Researcher: The target is the PpiC domain of a probable parvulin-type peptidyl-prolyl cis-trans isomerase from Bordetella pertussis: KMEYKVRHILVEDEKTANDLLAQVKSNKNKFDDLAKKNSKDPGSAERGGDLGWAPATNYVQPFAEAVTKLKKGQLVDKPVQTQFGWHVIQVDD

The starting binder is an antibody Fv: VH: EVQLVQSGAEVKKPGESLKISCKGSGYTSGFYVDAWVRQMPGKGLEWMGMILEALDNTRYSPSFQGQVTISADKSITTAYLQWSSLKASDTAMYYCARFDALRAMKFLYWGQGTLVTVSS VL: DIVMTQTPLSSPVTLGQPASISCRSSQSLKEGDDDNALSWLQQRPGQPPRLLIYKASDLVSGVPDRFSGSGAGTDFTLKISRVEAEDVGVYYCMQDYQEPYTFGGGTKVEIK

The predicted pose of the binder on its target:
């Protein structure tokens, strides 16, 4: 089964998510620092948003769907909404 | 190994307050939801509500909105269910359940239950 | 609220024989192409509930493979291929498609 190495930044509102996405788009090297400073996901924030390797099917549907559409190194075009907030998602591998 | 341990059984009278707890252990870092489920004697399961610990985001079933308070103290990985004034109809078994908010597998971890008996 | 209807209410079964439990939701639980927000729980006498199946058909690690789930949309089935003594209890379906999360009324599996 295909696994993805995923990182994300979780915030509570879409405006903040869009701002962070724009910053990452301008410089992908900022993702780690932005996650540490802004992400509300305590399980990954200190690791720069890193969620490790997992099949996409392990995640809630909106997140899983977004992950399967990304290629290696690719960042989402728009923030992804889940039940718990807005996510900026990147597939690292 | 994740474990949920609930506070002990309670025998109360109508009108009294009560706060029961559900303490978790064995966690790695995660994005957890604590849910409360009622089981009235001889009946099925009812979702009462849940709290997303990291965001102080509490949600209630409409049937329980205003009837109980759900809270958490994330520094000790403990969730709470609280009544300000118990009724005899609150007599039930109360379970806590916990799951990762990002994962599809919900209600994976369950506490042992807390029996609350409210009688005059 | 999504209403979850289970049948039968009680399923007396001879040891070693199969059991089949139906769960119907008042609206579709489908999330995307293949996922359904439907779980099956087992509650043995005197014990808390235990998650057996999620996403309608995915078996939780450590749950015996004699348990299987199937179905999609509004109609779901839990099967036990060969009932054992430890399978006695009440089985619930549950939806997490939308709040409030709701359970079926339960199906009691017992040995006859």
């Amino acid at each position: 089964k295909m696994e993805y190495k995923v990182r994300h930044i979780l915030v509570e509102d879409e405006k903040t998510a869009n701002d962070l996405l724009a910053q990452v788009k301008s410089n992908k090297n900022k993702f780690d620092d932005l996650a540490k400073k802004n992400s509300k996901d305590p399980g990954s924030a200190e690791r720069g948003g890193d969620l490790g390797w997992a099949p996409a099917t392990n995640y809630v549907q909106p997140f899983a769907e977004a992950v399967t559409k990304l290629k290696k190194g690719q960042l989402v075009d728009k923030p992804v909404q889940t039940q718990f907030g807005w996510h900026v998602i990147q597939v690292d591998d | 190994e994740v474990q949920l341990v609930q506070s002990g059984a309670e025998v109360k009278k109508p009108g009294e307050s009560l706060k029961i707890s559900c303490k978790g252990s064995g966690y790695t870092s995660g994005f957890y939801v604590d849910a409360w489920v009622r089981q009235m004697p001889g009946k099925g399961l009812e979702w009462m509500g849940m709290i997303l610990e990291a965001l102080d985001n509490t949600r209630y079933s409409p049937s329980f909105q205003g009837q109980v308070t759900i809270s958490a103290d994330k520094s000790i990985t403990t969730a709470y269910l609280q009544w300000s004034s118990l009724k005899a109809s609150d007599t039930a078994m109360y379970y806590c359940a916990r799951f990762d908010a990002l994962r599809a597998m919900k209600f994976l971890y369950w506490g042992q239950g807390t029996l609350v008996t409210v009688s005059s | 609220d999504i209403v979850m209807t289970q049948t039968p209410l009680s399923s007396p079964v001879t040891l070693g024989q199969p059991a089949s439990i139906s769960c119907r939701s008042s609206q579709s639980l489908k999330e995307g192409d293949d996922d359904n927000a439907l779980s099956w729980l087992q509650q043995r006498p005197g014990q808390p509930p235990r998650l057996l199946i999620y996403k309608a058909s995915d078996l939780v690690s450590g749950v015996p493979d004699r348990f299987s789930g199937s179905g999609a949309g509004t109609d779901f089935t839990l099967k036990i291929s060969r009932v054992e003594a430890e399978d006695v209890g009440v089985y619930y379906c549950m939806q997490d498609y939308q709040e409030p999360y709701t359970f079926g009324g339960g199906t009691k599996v017992e040995i006859k």

Where does it sit?

Modeller: It covers the target's hydrophobic Leu10, Leu51 and Phe84, along with His8, the Lys40–Pro42 loop, Thr57–Gln61 and Gln83. Numbering is sequential along each chain; binder residues are marked VH or VL, and the rest are the target's. All structures and outcomes here are computed, not measured. Each variant is compared with the reference, the best design so far.

Researcher: What would you expect proline in place of VH Gly30 to do to binding?

Modeller: Probably weaken it greatly. This CDR-H1 glycine grazes Pro42 and Gly43, and with proline no reliable pose emerges. The loop may need a backbone shape that proline forbids.

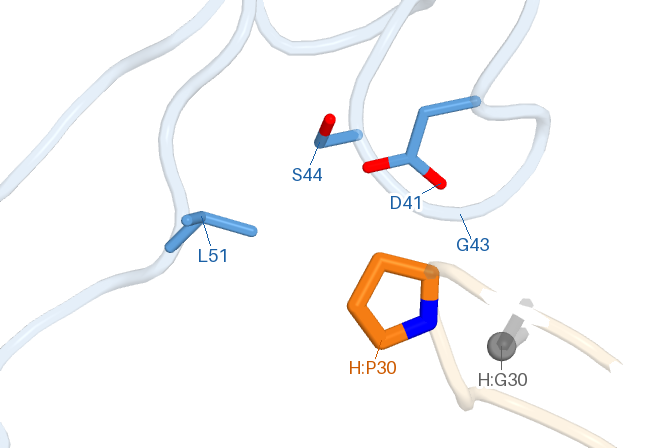
Proline (orange) in place of VH Gly30 (gray), with target Asp41, Gly43 and Ser44 in blue. Dashes in these pictures mark polar contacts in a single prediction; the description keeps to bonds found in a majority of the models.

Researcher: What is the expected effect of serine in place of VH Ala54?

Modeller: Essentially none is expected. Serine keeps this CDR-H2 position against Pro42 and adds a hydrogen bond to the Lys40 backbone, but VH Phe31 loses Pro42, perhaps cancelling the gain. Alanine stays.

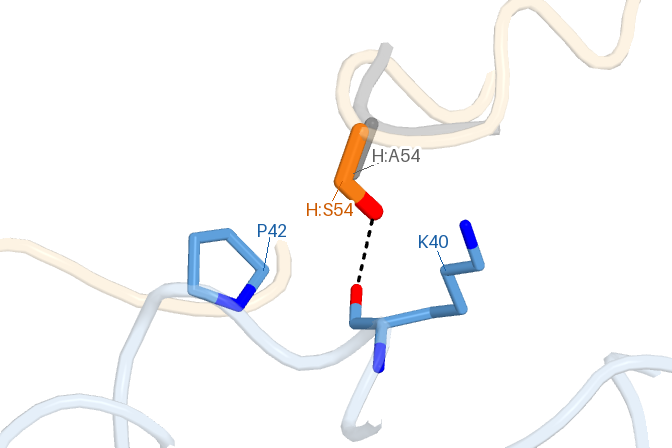
Serine in place of VH Ala54, with target Lys40 and Pro42.

Researcher: What do lysines in place of VH Leu52 and VH Arg103 do to affinity?

Modeller: They lower predicted affinity sharply. The leucine lay against Phe84 and the arginine against Asn58 and Tyr59; now the binder cannot be placed with confidence. A charge beside Phe84 may be costly, but the edits are not separated.

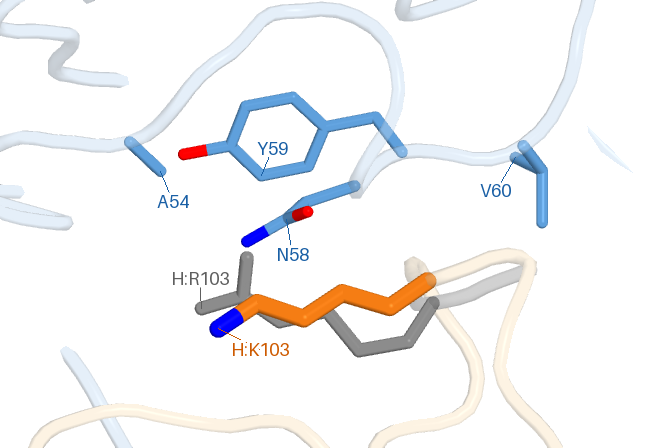
Lysine in place of VH Arg103, with target Asn58 and Tyr59.

Researcher: Does serine in place of VH Gly30, with alanine in place of VH Leu102, strengthen binding?

Modeller: No, predicted binding gets much weaker, with no dependable pose. The CDR-H3 leucine nestled against His8 and Leu51, its backbone hydrogen-bonded to that of Val60. Alanine could leave a gap, although serine might also disturb CDR-H1.

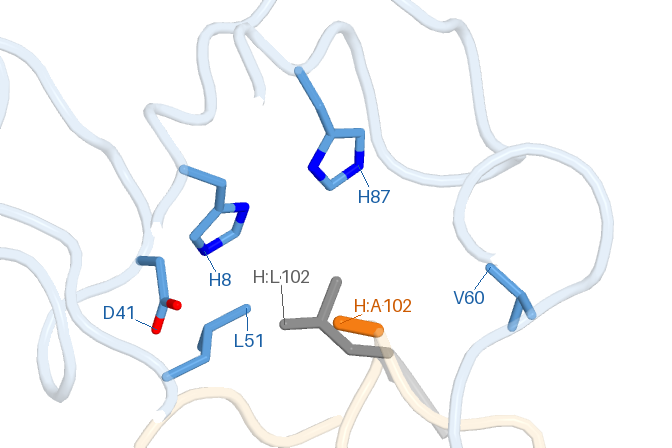
Alanine in place of VH Leu102, with target His8, Leu51 and Val60.

Researcher: What would you expect from lysine in place of VH Ser29 and leucine in place of VH Phe31?

Modeller: Probably stronger binding, so both enter the reference. Serine only brushed Pro42 and Gly43, whereas the long, positive lysine forms a salt bridge with Glu46. Leucine keeps phenylalanine's contacts with Leu10 and Asp41 but gives up Pro42. The bridge is a plausible cause, though either edit could contribute.

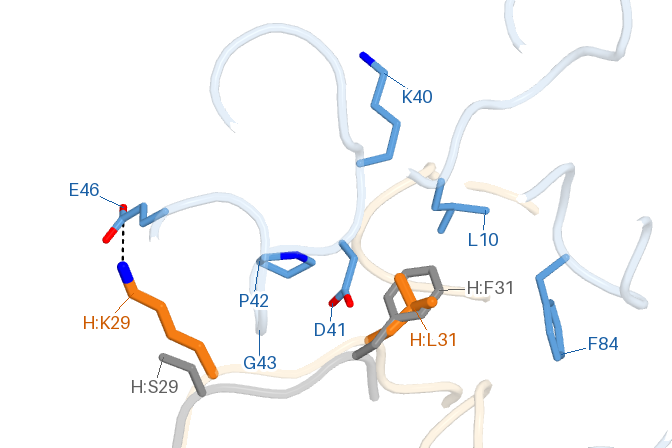
Lysine in place of VH Ser29 and leucine in place of VH Phe31, with target Leu10, Asp41 and Glu46.

Researcher: On this reference, what is the expected effect of serine in place of VH Ala54?

Modeller: Again, no real change is expected. The Pro42 contact remains and the Lys40 backbone bond reappears, perhaps merely replacing a bond to water. Serine is not kept.

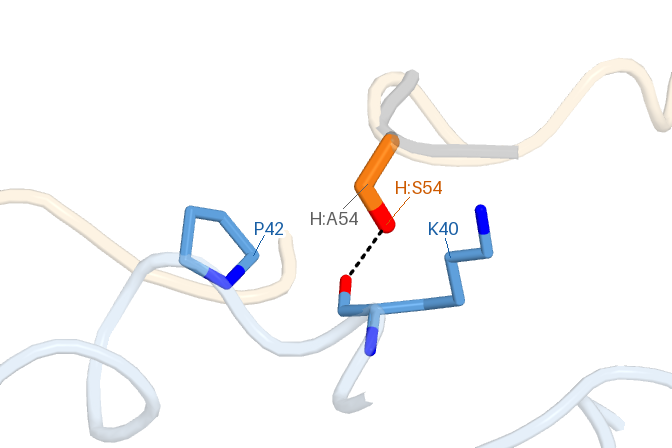
Serine in place of VH Ala54, beside target Lys40 and Pro42.

Researcher: What does proline in place of VH Ala101 do to affinity?

Modeller: It lowers modelled affinity. Both residues touch Phe84, but VL Glu99 loses its hydrogen bond to Gln83, suggesting that the rigid ring shifts the neighbouring interface.

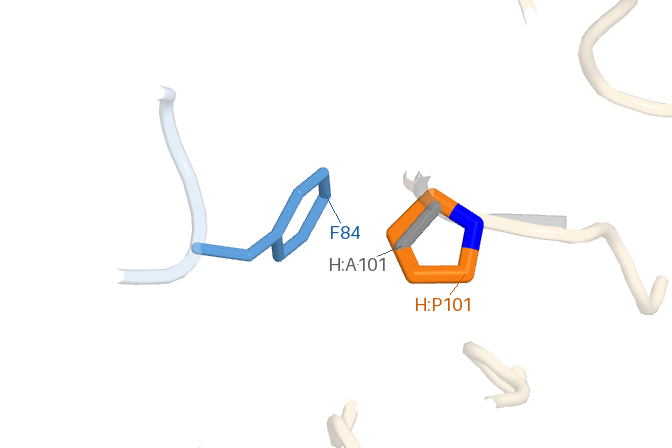
Proline in place of VH Ala101, with target Phe84.

Researcher: Does leucine in place of VH Arg103 strengthen binding?

Modeller: Yes, predicted binding gets much stronger, and leucine joins the reference. Arginine by now rested only against Asn58; leucine engages both Asn58 and Tyr59. A compact hydrophobic side chain probably suits that aromatic surface better than a flexible, charged one.

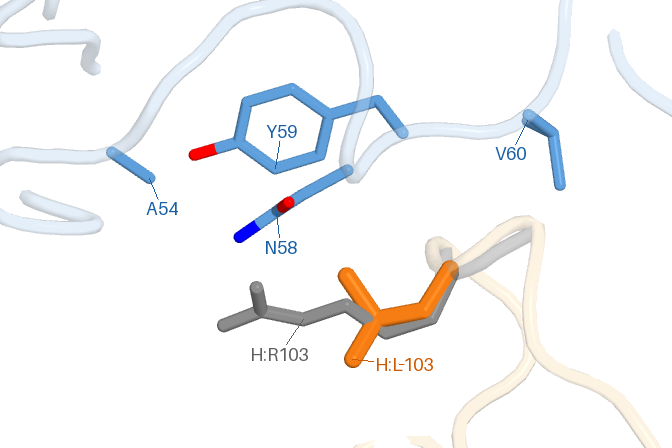
Leucine in place of VH Arg103, with target Asn58 and Tyr59.

Researcher: What would you expect from valine in place of VH Leu52 and tyrosine in place of VH Leu55?

Modeller: Probably no change, so neither is kept. Valine still meets Phe84; tyrosine retains Glu12 and Lys40 and hydrogen-bonds to the Phe84 backbone. VH Leu31 gains Pro42 and VH Met50 gains Phe84, but VH Leu102 loses a contact with Phe63 and VL Glu99 its Gln83 bond. These may balance out.

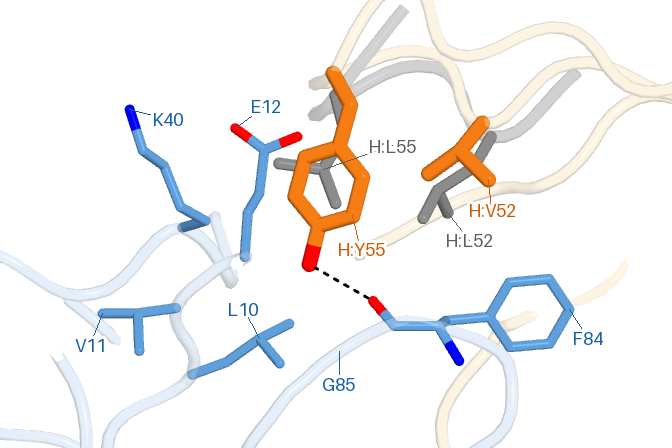
Valine in place of VH Leu52 and tyrosine in place of VH Leu55, with target Glu12, Lys40 and Phe84.

Researcher: What is the expected effect of proline in place of VH Lys106 and threonine in place of VL Asp35?

Modeller: They are expected to diminish binding. Proline loses lysine's faint contacts with Val60 and Gln83, while threonine, like aspartate, only skims Gln61. VH Met50 gains Phe84 and VL Asp33 gains Gln61, so the contacts don't readily explain the decline.

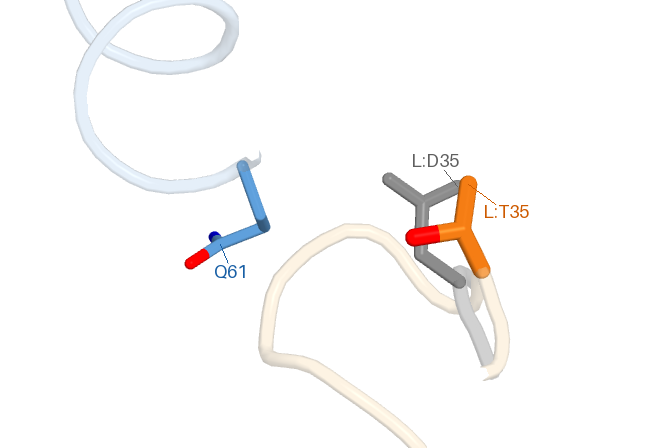
Threonine in place of VL Asp35, with target Gln61.

Researcher: What do phenylalanine in place of VH Leu102 and arginine in place of VL Lys55 do to affinity?

Modeller: Predicted affinity drops steeply. The ring keeps His8 and the Val60 bond but trades Leu51 and Phe63 for His87. Arginine touches Thr57 without lysine's hydrogen bond to its backbone. Either loss could matter, even though VH Leu31 gains Pro42.

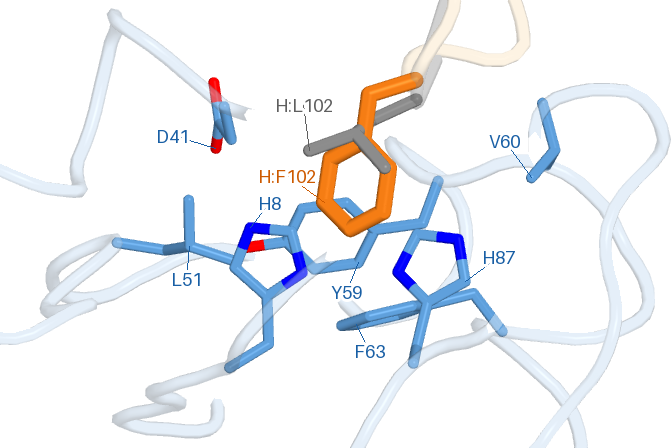
Phenylalanine in place of VH Leu102, with target His8, Leu51, Phe63 and His87.

Researcher: Does tyrosine in place of VH Leu55 strengthen binding by itself?

Modeller: No, modelled binding stays about the same, and leucine remains. The larger side chain adds Leu10 to its Glu12 and Lys40 contacts, while VH Ala54 loses Pro42, possibly an even trade.

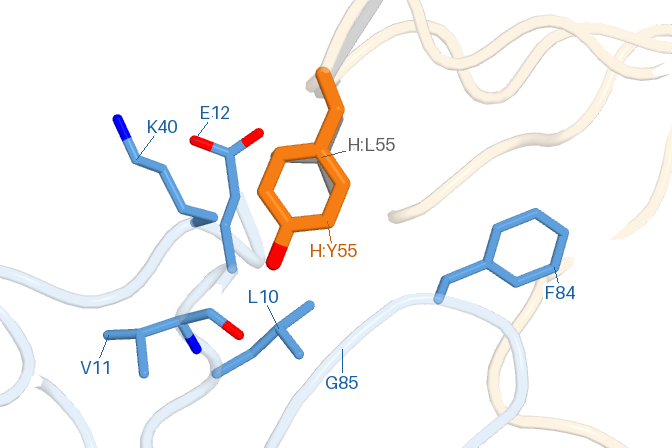
Tyrosine in place of VH Leu55, with target Leu10, Glu12 and Lys40.

Researcher: What would you expect from tyrosine in place of VH Ala104?

Modeller: Probably weaker binding. The backbone hydrogen bond with Asn58 survives and the ring adds contact with Tyr59, so the contacts leave this unexplained. The bulk may strain the loop.

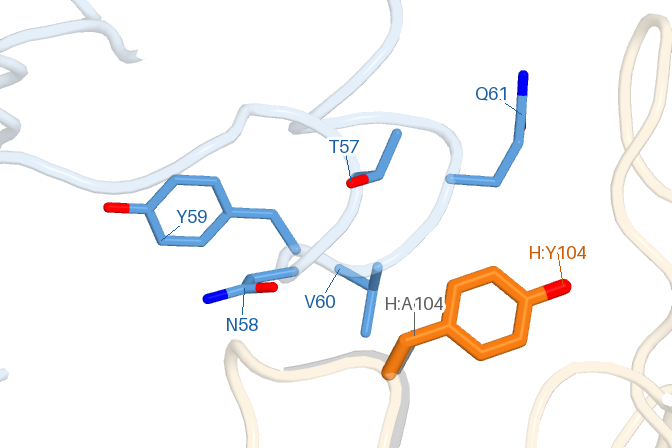
Tyrosine in place of VH Ala104, with target Asn58 and Tyr59.

Researcher: What is the expected effect of threonine in place of VH Leu102 and isoleucine in place of VH Leu103?

Modeller: Binding is expected to diminish greatly. Threonine holds the Val60 backbone bond but loses His8, Leu51 and Phe63; isoleucine keeps Tyr59 but loses Asn58. VH Met50 gains Phe84. Both new side chains branch close to the backbone, which may limit their reach.

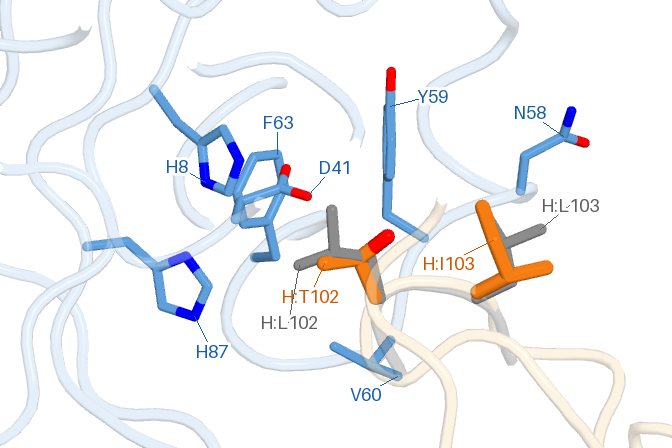
Threonine in place of VH Leu102 and isoleucine in place of VH Leu103, with target His8, Asn58, Tyr59 and Phe63.

Researcher: What does valine in place of VH Leu102 do to affinity?

Modeller: It lowers predicted affinity severely. Again the Val60 bond persists and VH Met50 gains Phe84, while His8, Leu51 and Phe63 are lost. This lone edit suggests that hydrophobicity is insufficient without leucine's length.

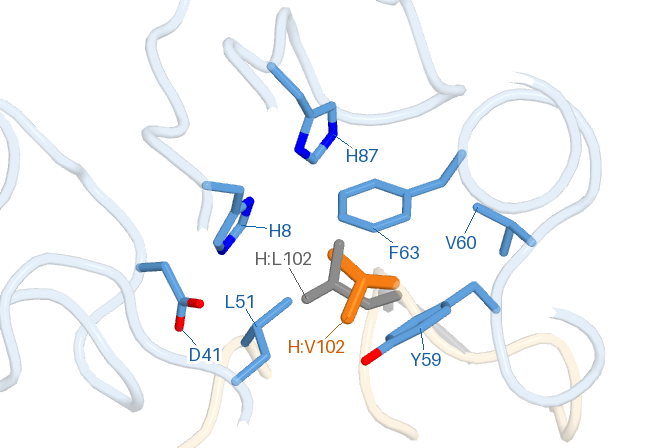
Valine in place of VH Leu102, with target His8, Leu51 and Phe63.

Researcher: Does asparagine in place of VL Asp35, with glycine in place of VL Ala56, strengthen binding?

Modeller: Yes, predicted binding strengthens, and both join the reference. Aspartate hardly reached Gln61, whereas this CDR-L1 asparagine lies against it and forms a hydrogen bond, perhaps because its amide can donate one. Neither alanine nor glycine has a lasting target contact, but glycine could help indirectly.

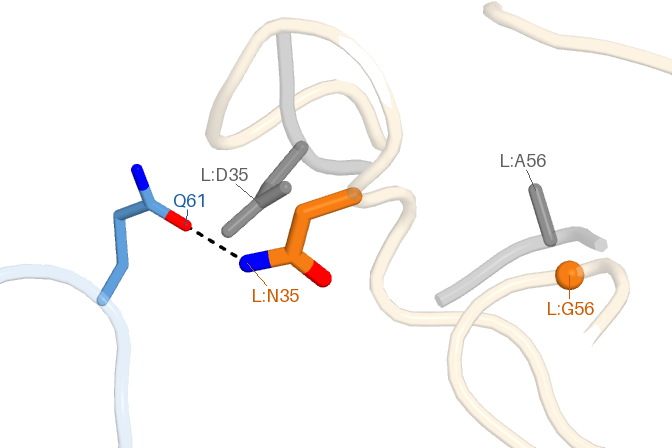
Asparagine in place of VL Asp35 and glycine in place of VL Ala56, with target Gln61.

Researcher: What would you expect from alanine in place of VH Arg59 and glutamate in place of VH Leu102?

Modeller: Probably far weaker binding, with no trustworthy pose. Alanine cannot reproduce arginine's hydrogen bond to the Gln83 backbone, and glutamate would put a charge where leucine met Leu51 and Phe63. Both could hurt.

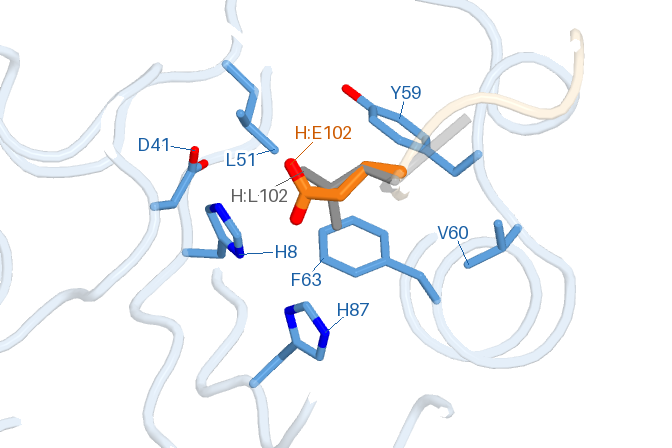
Glutamate in place of VH Leu102, with target His8, Leu51 and Phe63.

Researcher: What is the expected effect of tyrosine in place of VH Leu102 and alanine in place of VL Glu31?

Modeller: A large loss of binding is expected. Tyrosine keeps His8, Leu51 and the Val60 bond but exchanges Phe63 for Tyr59. Alanine touches Gln61 as glutamate did. The ring may fit poorly, though its effect is not isolated.

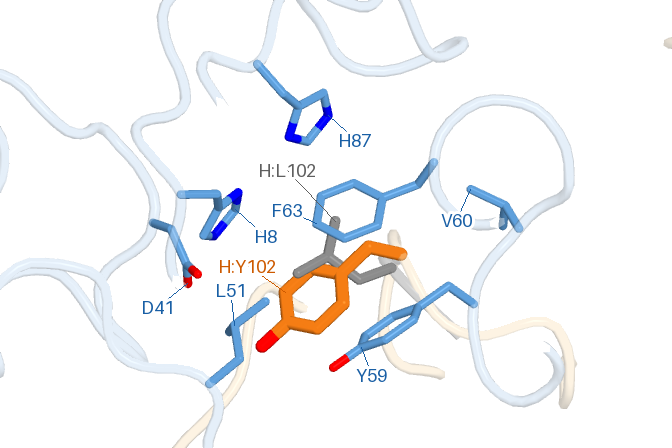
Tyrosine in place of VH Leu102, with target His8, Leu51, Tyr59 and Phe63.

Researcher: Which design is best overall?

Modeller: The one carrying VH Lys29, VH Leu31, VH Leu103, VL Asn35 and VL Gly56. It has a confidently modelled interface and is predicted to bind far better than the start: VH: EVQLVQSGAEVKKPGESLKISCKGSGYTKGLYVDAWVRQMPGKGLEWMGMILEALDNTRYSPSFQGQVTISADKSITTAYLQWSSLKASDTAMYYCARFDALLAMKFLYWGQGTLVTVSS VL: DIVMTQTPLSSPVTLGQPASISCRSSQSLKEGDDNNALSWLQQRPGQPPRLLIYKGSDLVSGVPDRFSGSGAGTDFTLKISRVEAEDVGVYYCMQDYQEPYTFGGGTKVEIK

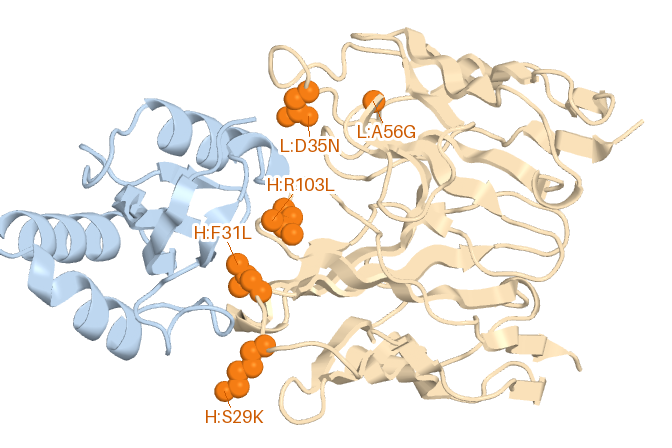
The final complex, with the target pale blue, the binder pale orange and changed side chains as orange spheres.

Researcher: What does this target want from a binder?

Modeller: The predictions favor two CDR-H3 leucines: VH Leu102 against His8, Leu51 and Phe63, and VH Leu103 against Asn58 and Tyr59. Small VH Ala101 and VH Ala104 flank them, and the loop's backbone bonds to Val60 and Asn58. Hydrophobic VH Val33 and VH Leu52 cover Phe84, while polar VH Arg59 and VL Glu99 bond to Gln83.

They also favor two pairs: positive VH Lys29 near Glu46 with VH Leu31, and the VL Asn35 amide at Gln61 with VL Gly56. They disfavor proline in place of VH Gly30 or VH Ala101, tyrosine in place of VH Ala104, and every variant tried that replaces VH Leu102. An extra hydrogen bond or contact alone does not ensure better predicted binding.